# Swap by swap: a minibinder against a Comamonadaceae lysozyme

The surface this binder covered lay in the N-terminal part of a lysozyme from Comamonadaceae. Two helical stretches offered alanine, valine and leucine side chains, with arginines and a glutamine alongside, while neighboring loops offered a tyrosine and backbone available for hydrogen bonds. The binder had 68 residues, arranged as an N-terminal loop and two helices joined by a long connecting loop. All structures and binding outcomes here were predicted by computation, and none was measured.

Target sequence: METYRIAIAALALSATGLVYIAQREGYSEQAYPDPVHGAKVATAGFGTTGADIKMGSTLPPVRALVRLRADASEKELALKRCMGEVALFPREWDAFVGLAYNTGSTPVCLNNERSGPSTIVRRLQAGDHKGACEAILLYDRAGPVNKPQDRCSHPDNRTCRGVWTDRLRLHAMCLGEPVQ

Starting binder: VTLEDDKRLSPDDAAFIEAVVDEFAAQLEAGTLKIEPRRERSRYAGLPLEEFHERMIPDMRAYPARNR

Predicted starting complex, target first:
Amino acid sequence: METYRIAIAALALSATGLVYIAQREGYSEQAYPDPVHGAKVATAGFGTTGADIKMGSTLPPVRALVRLRADASEKELALKRCMGEVALFPREWDAFVGLAYNTGSTPVCLNNERSGPSTIVRRLQAGDHKGACEAILLYDRAGPVNKPQDRCSHPDNRTCRGVWTDRLRLHAMCLGEPVQ
Amino acid sequence: VTLEDDKRLSPDDAAFIEAVVDEFAAQLEAGTLKIEPRRERSRYAGLPLEEFHERMIPDMRAYPARNR
């Protein structure tokens, strides 16, 4: 049973949170083209990118986990900078880090115009933790939305339903509900 | 480029990796672990999902021999 929130400066992604990311990302020992950026950005391990990852690189399982932790830590640092002095439950931190690992920290930190804080950050800074968890569900795009079916959340979407499944799972994790 | 597998982990990394691998093993025992291989070109290529999990976990446990 959770008793109190902890200042995010003292929080770190839990083993459970890291395993969630690993399961979502899947594992590849050999580098492959990043789904969003193509061959210009190589991906290996558990969704790892970086200047040291090129087509032809390999990332064995333990090194993939070390890199996953390091990549997640970079997202954690960025979120700690943009969220300010807030306190969260560990499960809430895991959820926001998990979101940022997929979307990058910028969309979690800043609004779409990059002119101010995101809805998540605004709600956290106002003490609205439940509302911040709900805002995870706003991250339901994988590209331009020209019609309702282009949203990953739309029941008839055929291209990015996995993004929506991830957001529903992160939302449940954030709220402390069973993750389906 | 192949990143080297045989270097020992720092104590902090080793402890975290043990916790993660224990979580993997717990989820495998419960039937809820679902890490999918994304590419055919790995040491685990062609294995059924359950066998992939059963091979990956011991490989991870054996890698960092950091205990005395």
């Amino acid at each position: 049973m959770e008793t109190y929130r902890i200042a995010i400066a003292a929080l770190a992604l839990s083993a459970t949170g890291l395993v969630y990311i690993a399961q979502r990302e899947g594992y590849s020992e050999q580098a492959y083209p990043d789904p969003v950026h193509g061959a210009k950005v190589a991906t290996a391990g558990f969704g790892t990118t970086g200047a040291d990852i090129k087509m032809g690189s390999t990332l064995p399982p333990v090194r993939a986990l070390v890199r996953l932790r390091a990549d997640a830590s970079e997202k954690e640092l960025a979120l700690k900078r943009c969220m300010g002095e807030v306190a969260l439950f560990p499960r809430e931190w895991d959820a926001f880090v998990g979101l940022a690992y997929n979307t990058g920290s910028t969309p979690v930190c800043l609004n779409n115009e990059r002119s101010g804080p995101s809805t998540i950050v605004r709600r956290l800074q106002a003490g609205d933790h439940k509302g911040a968890c709900e805002a995870i569900l706003l991250y339901d795009r994988a590209g331009p939305v020209n019609k309702p079916q282009d949203r990953c959340s739309h029941p008839d979407n055929r291209t990015c339903r996995g993004v929506w499944t991830d957001r529903l799972r992160l939302h449940a994790m954030c709220l402390g509900e069973p993750v389906q | 480029v192949t990143l080297e597998d045989d270097k020992r982990l720092s104590p902090d990394d080793a402890a975290f990796i043990e916790a993660v691998v224990d979580e993997f093993a717990a989820q495998l025992e419960a039937g809820t672990l679902k890490i999918e291989p994304r590419r055919e070109r790995s040491r685990y290529a062609g294995l059924p999902l359950e066998e992939f999990h059963e091979r990956m976990i011991p490989d991870m446990r054996a890698y960092p021999a950091r205990n005395r």

Each step made one or more swaps in the template, meaning the best design up to that point, and was compared with it.

## Step 1: V1Q

The binder's first residue, V1, made backbone-to-backbone hydrogen bonds with target G56 and T58. The V1Q variant and the template were predicted to bind about the same, so valine stayed. Glutamine kept only the T58 bond. Elsewhere, binder S42 met target E29, and the backbone of binder E4 lost its bond to target R63. A position that worked through its backbone probably depended little on its side chain.

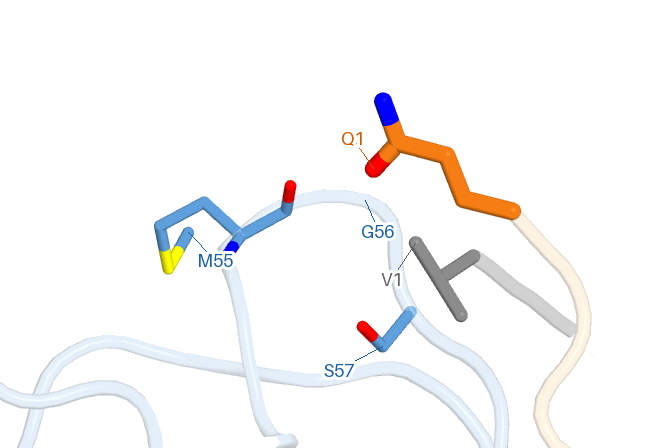
V1Q beside target M55, G56 and S57, with the old side chain in gray, the new one in orange and target residues in blue. These views use one predicted model apiece and draw its polar contacts as dashes; the description keeps to bonds found in a majority of the models.

## Step 2: R39G

In the connecting loop, binder R39 rested against target S28 and Y32. The model suggested that R39G enhanced recognition of the target, and the variant became the template. Glycine only grazed S28, but the backbone of neighboring binder R38 gained a hydrogen bond to that serine. Binder E23 lost contact with target T16. Glycine allows backbone angles that other residues resist, which may have let the loop settle more comfortably.

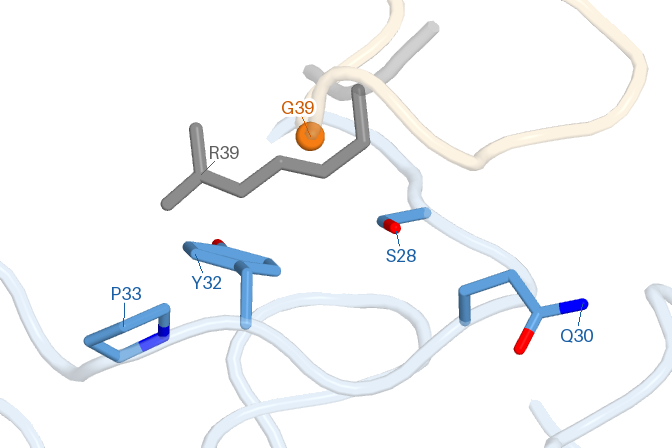
R39G with target S28, Q30, Y32 and P33.

## Step 3: N67H

Binder N67, at the end of the second helix, had no lasting contact with the target. With N67H, predicted affinity roughly matched the template's, and the swap was dropped. Histidine found no steady partner either, presumably because it sat too far from the interface.

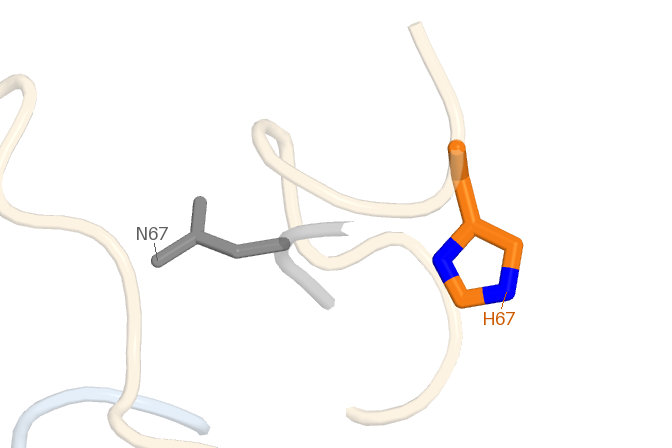
N67H, with the old binder laid onto the new pose and no target residue near enough to draw.

## Step 4: F24M

F24, in the binder's first helix, lay against target V19, A22 and L65. Taking on F24M brought a predicted improvement in binding, and the swap was carried forward.

Methionine retained only V19 from that patch. Binder E23 now touched target A15 and T16, and binder E4 reached target P60, while binder Q27 lost its hydrogen bond to target Q23 and binder M60 left target V62. A flexible chain in place of a rigid ring may have seated the helix better, though these mixed changes did not establish a cause.

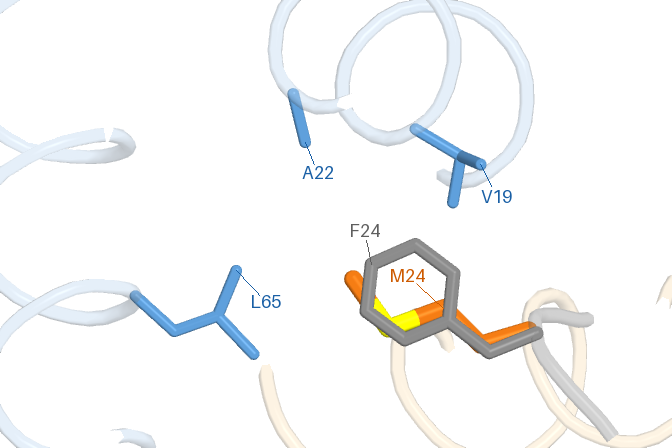
F24M with target V19, A22 and L65.

## Step 5: V1W/F16V/I17M

In this template, binder V1 just brushed target G56, S57 and T58. On the first helix, F16 covered target S14, A15, L18 and R69, and I17 leaned on target L65 and V66. Set against the template, V1W/F16V/I17M was computed to bind about equally well and was not kept.

Tryptophan reached target V62, the smaller valine held only R69, and methionine kept isoleucine's partners. Gains and losses may have cancelled, but the individual effects could not be separated.

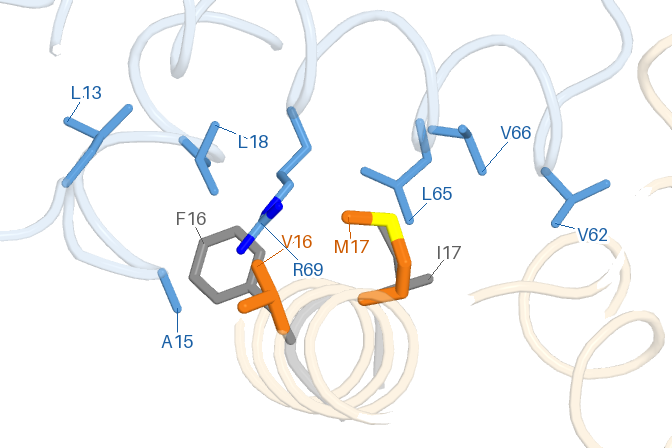
F16V and I17M with target L13, A15, L18, V62, L65, V66 and R69.

## Step 6: L33N

Binder L33, early in the connecting loop, sat against target Q23. In the model, L33N hindered recognition, so leucine stayed. Asparagine still touched Q23 and even hydrogen-bonded to it, but the backbone of binder K34 lost its own bond to that glutamine. This may have been a poor trade, and a new salt bridge from binder D12 to target R69 did not rescue it.

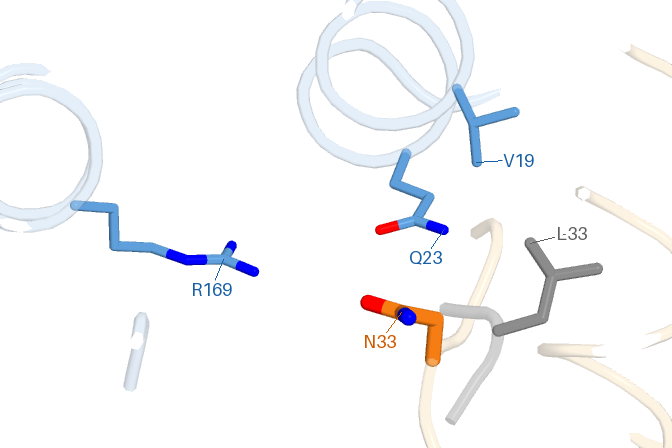
L33N with target V19, Q23 and R169.

## Step 7: L33K

L33K put a long, positively charged side chain where leucine had met target Q23. Predicted affinity decreased relative to the template, which remained unchanged. Lysine made no steady target contact, and the binder shifted its pose. The K34 backbone again lost target Q23, while binder I35 left target A22 and touched target R169. Leucine's nonpolar bulk may have helped hold this stretch in place.

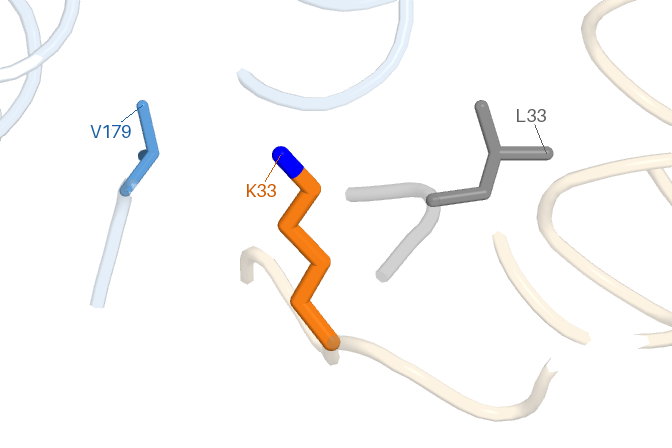
L33K with target V179, the old binder laid onto the new pose.

## Step 8: E4D

Binder E4, in the N-terminal loop, lay against target P60 and R63. Shortening it with E4D produced no clear change in predicted binding, and glutamate was retained. Aspartate touched R63, bonded to it through the backbone and formed a salt bridge with target R67. It also sat near the negative charge of target D52, so repulsion may have offset the new attraction.

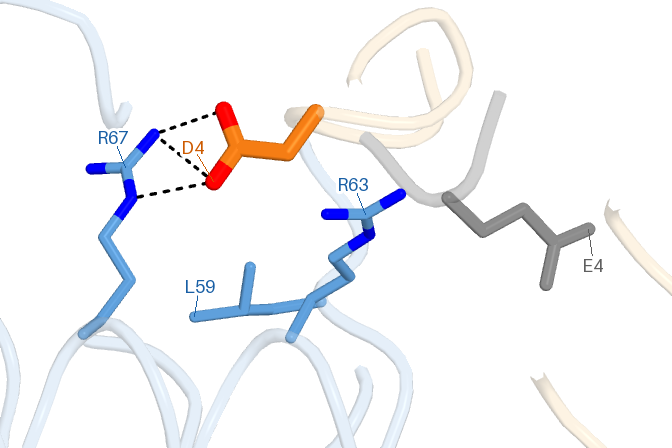
E4D with target L59, R63 and R67, the old binder laid onto the new pose.

## Step 9: M60F

From the second helix, binder M60 contacted target F46, P61 and L65. The M60F variant was predicted to bind much like the template, so methionine stayed. The ring kept those partners and added target Y27, but binder Y44 and M56 both lost target P61. The larger group seemed to redistribute the packing without adding to its value.

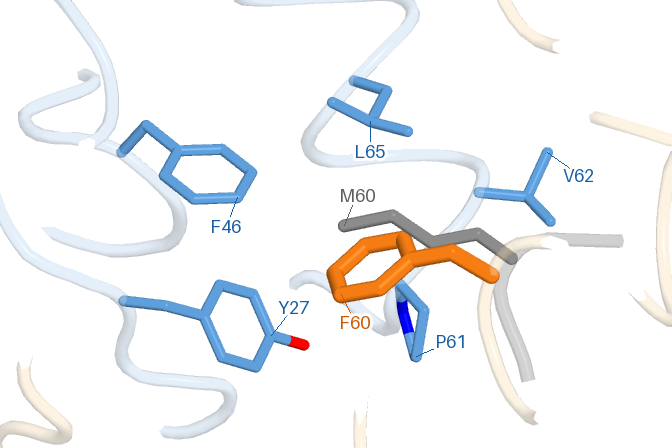
M60F with target Y27, F46, P61, V62 and L65.

## Step 10: K34D

Binder K34, in the connecting loop, used its backbone to hydrogen-bond with target Q23. The model suggested that K34D left recognition essentially unaffected, and it was not adopted. Aspartate preserved the bond, which probably explained why even a charge reversal was tolerated.

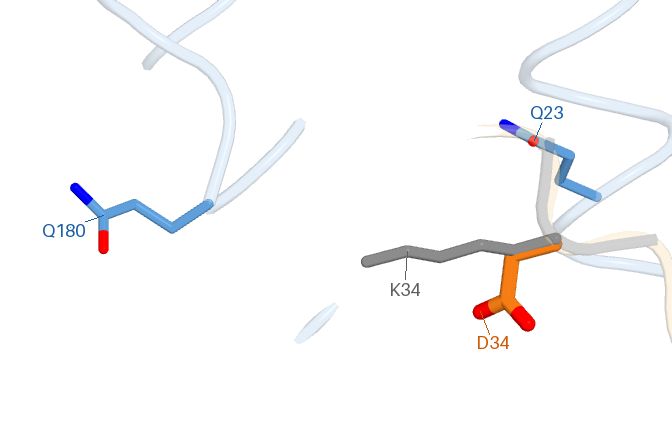
K34D with target Q23 and Q180.

## Step 11: E4P

E4P placed a rigid, uncharged residue where the binder's glutamate had touched target P60 and R63. Computed affinity was about level with the template's, so the template stood. Proline made a backbone hydrogen bond to R63, as its carbonyl can still act as an acceptor. Together with E4D, this suggested that the glutamate side chain was dispensable.

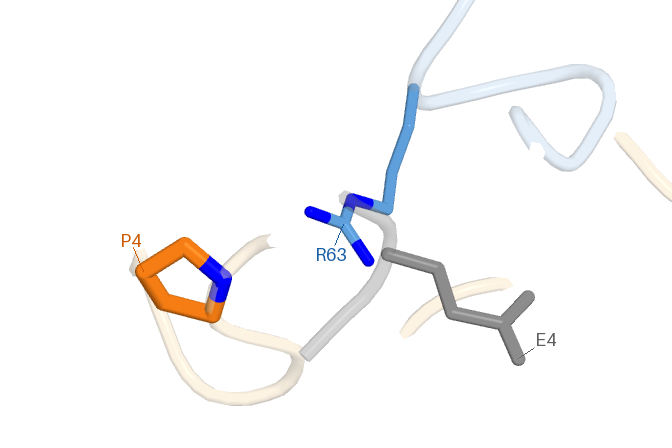
E4P with target R63, the old binder laid onto the new pose.

## Step 12: L33F

L33F replaced the loop leucine beside target Q23 with an aromatic residue. The predicted result was weaker binding, and leucine was kept. Phenylalanine touched target V19 as well as Q23, and gains elsewhere included a hydrogen bond from binder Q27 to Q23. The contacts did not explain the decline. Since polar, charged and aromatic replacements all fared worse, leucine's particular size and shape may have mattered along with its hydrophobicity.

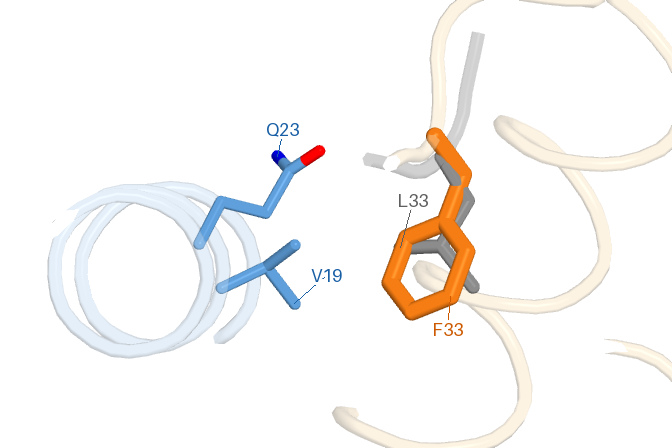
L33F with target V19 and Q23.

## Step 13: P37N

Binder P37, in the connecting loop, made only glancing contact with target Y27. The P37N variant was predicted to bind tighter and became the template. Asparagine's contact was just as faint, so the contacts offered no explanation. The flanking binder residues, E36 and R38, paired with the backbone of Y27, and removing proline's constraint may have eased that pairing.

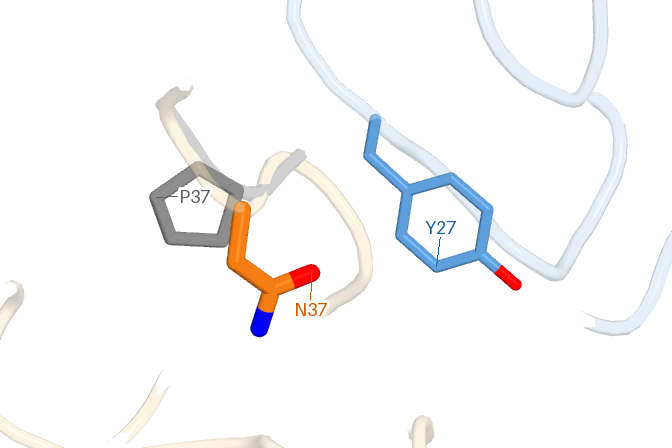
P37N with target Y27.

## Step 14: N67H

N67H was tried on the updated template, where the asparagine in the second helix still lacked a steady target partner. The model indicated no real effect on recognition, and the swap was left out. Histidine again stayed clear of the target, consistent with a position outside the interface.

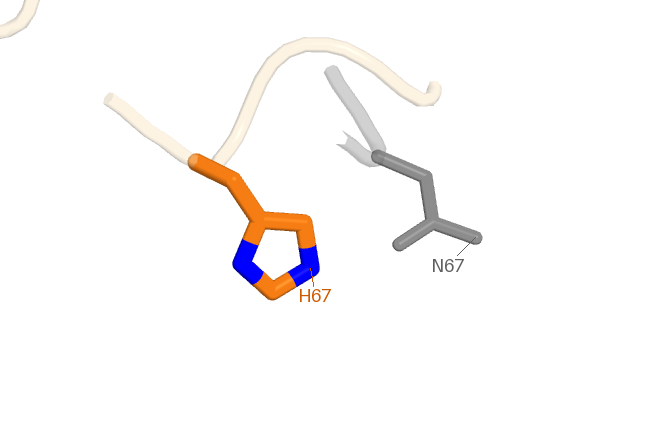
N67H, with the old binder overlaid on the new pose and no target residue within drawing range.

## Step 15: I17Q/K34A/P64L

Binder I17 rested on target L65 and V66, the K34 backbone bonded to target Q23, and P64 in the second helix had no stable target contact. With I17Q/K34A/P64L, predicted affinity increased over the template's, and all three swaps were kept.

Glutamine preserved isoleucine's packing and added a hydrogen bond to the L65 backbone, alanine maintained the Q23 bond, and leucine reached target V62. Binder D12 gained a salt bridge to target R69, while binder R38 lost target Y32 and binder M60 lost target F46 and L65. The added polar bonds, the new nonpolar contact or the removal of a helical proline could each have helped, but no swap was tested alone.

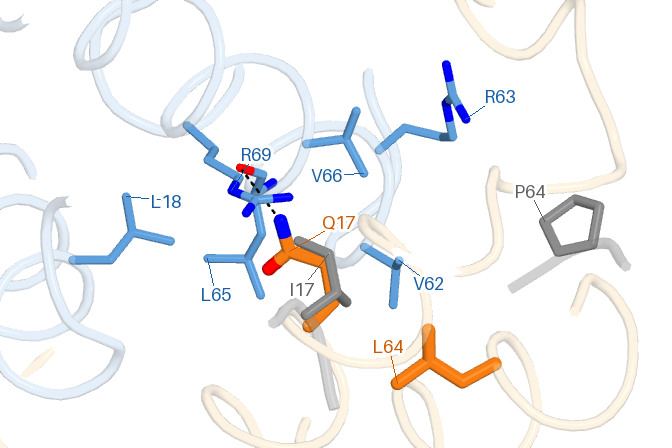
I17Q and P64L with target L18, V62, R63, L65, V66 and R69.

## The resulting design and what the predictions favored

The best design carried I17Q/F24M/K34A/P37N/R39G/P64L. It ranked far above the start in predicted binding, and its interface was modelled with confidence.

Final binder: VTLEDDKRLSPDDAAFQEAVVDEMAAQLEAGTLAIENRGERSRYAGLPLEEFHERMIPDMRAYLARNR

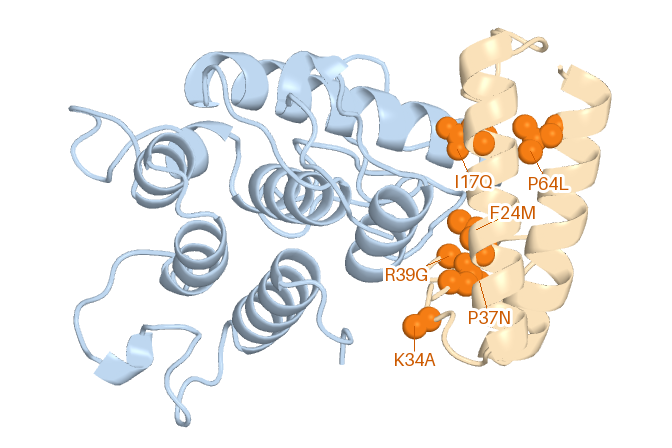
The whole final complex, with the target in pale blue, the binder in pale orange and side chains that differ from the start as orange spheres.

The predictions favored nonpolar cover for the target's helices. Binder F16, V20 and M24 lay over target A15, L18, V19 and L65, while binder M56, M60, Y63 and L64 covered target P61 and V62. Methionine outranked phenylalanine at position 24, and position 17 accommodated a glutamine that both packed and hydrogen-bonded. Complementary charges accompanied this packing, with binder D12 and D13 meeting target R69 and binder R43 meeting target E29.

The target's loops were held largely through backbone bonds, from the binder's N-terminus to target G56 and T58, and from binder E36 and R38 to target Y27, which also met the binder's aromatic Y44 and F52. In the connecting loop, the predictions preferred asparagine to proline at 37 and glycine to arginine at 39. Binder positions 1, 4, 34 and 67 tolerated the swaps tried, and an aromatic ring at 60 brought no advantage. The change to avoid was replacing binder L33, where asparagine, lysine and phenylalanine all weakened predicted binding.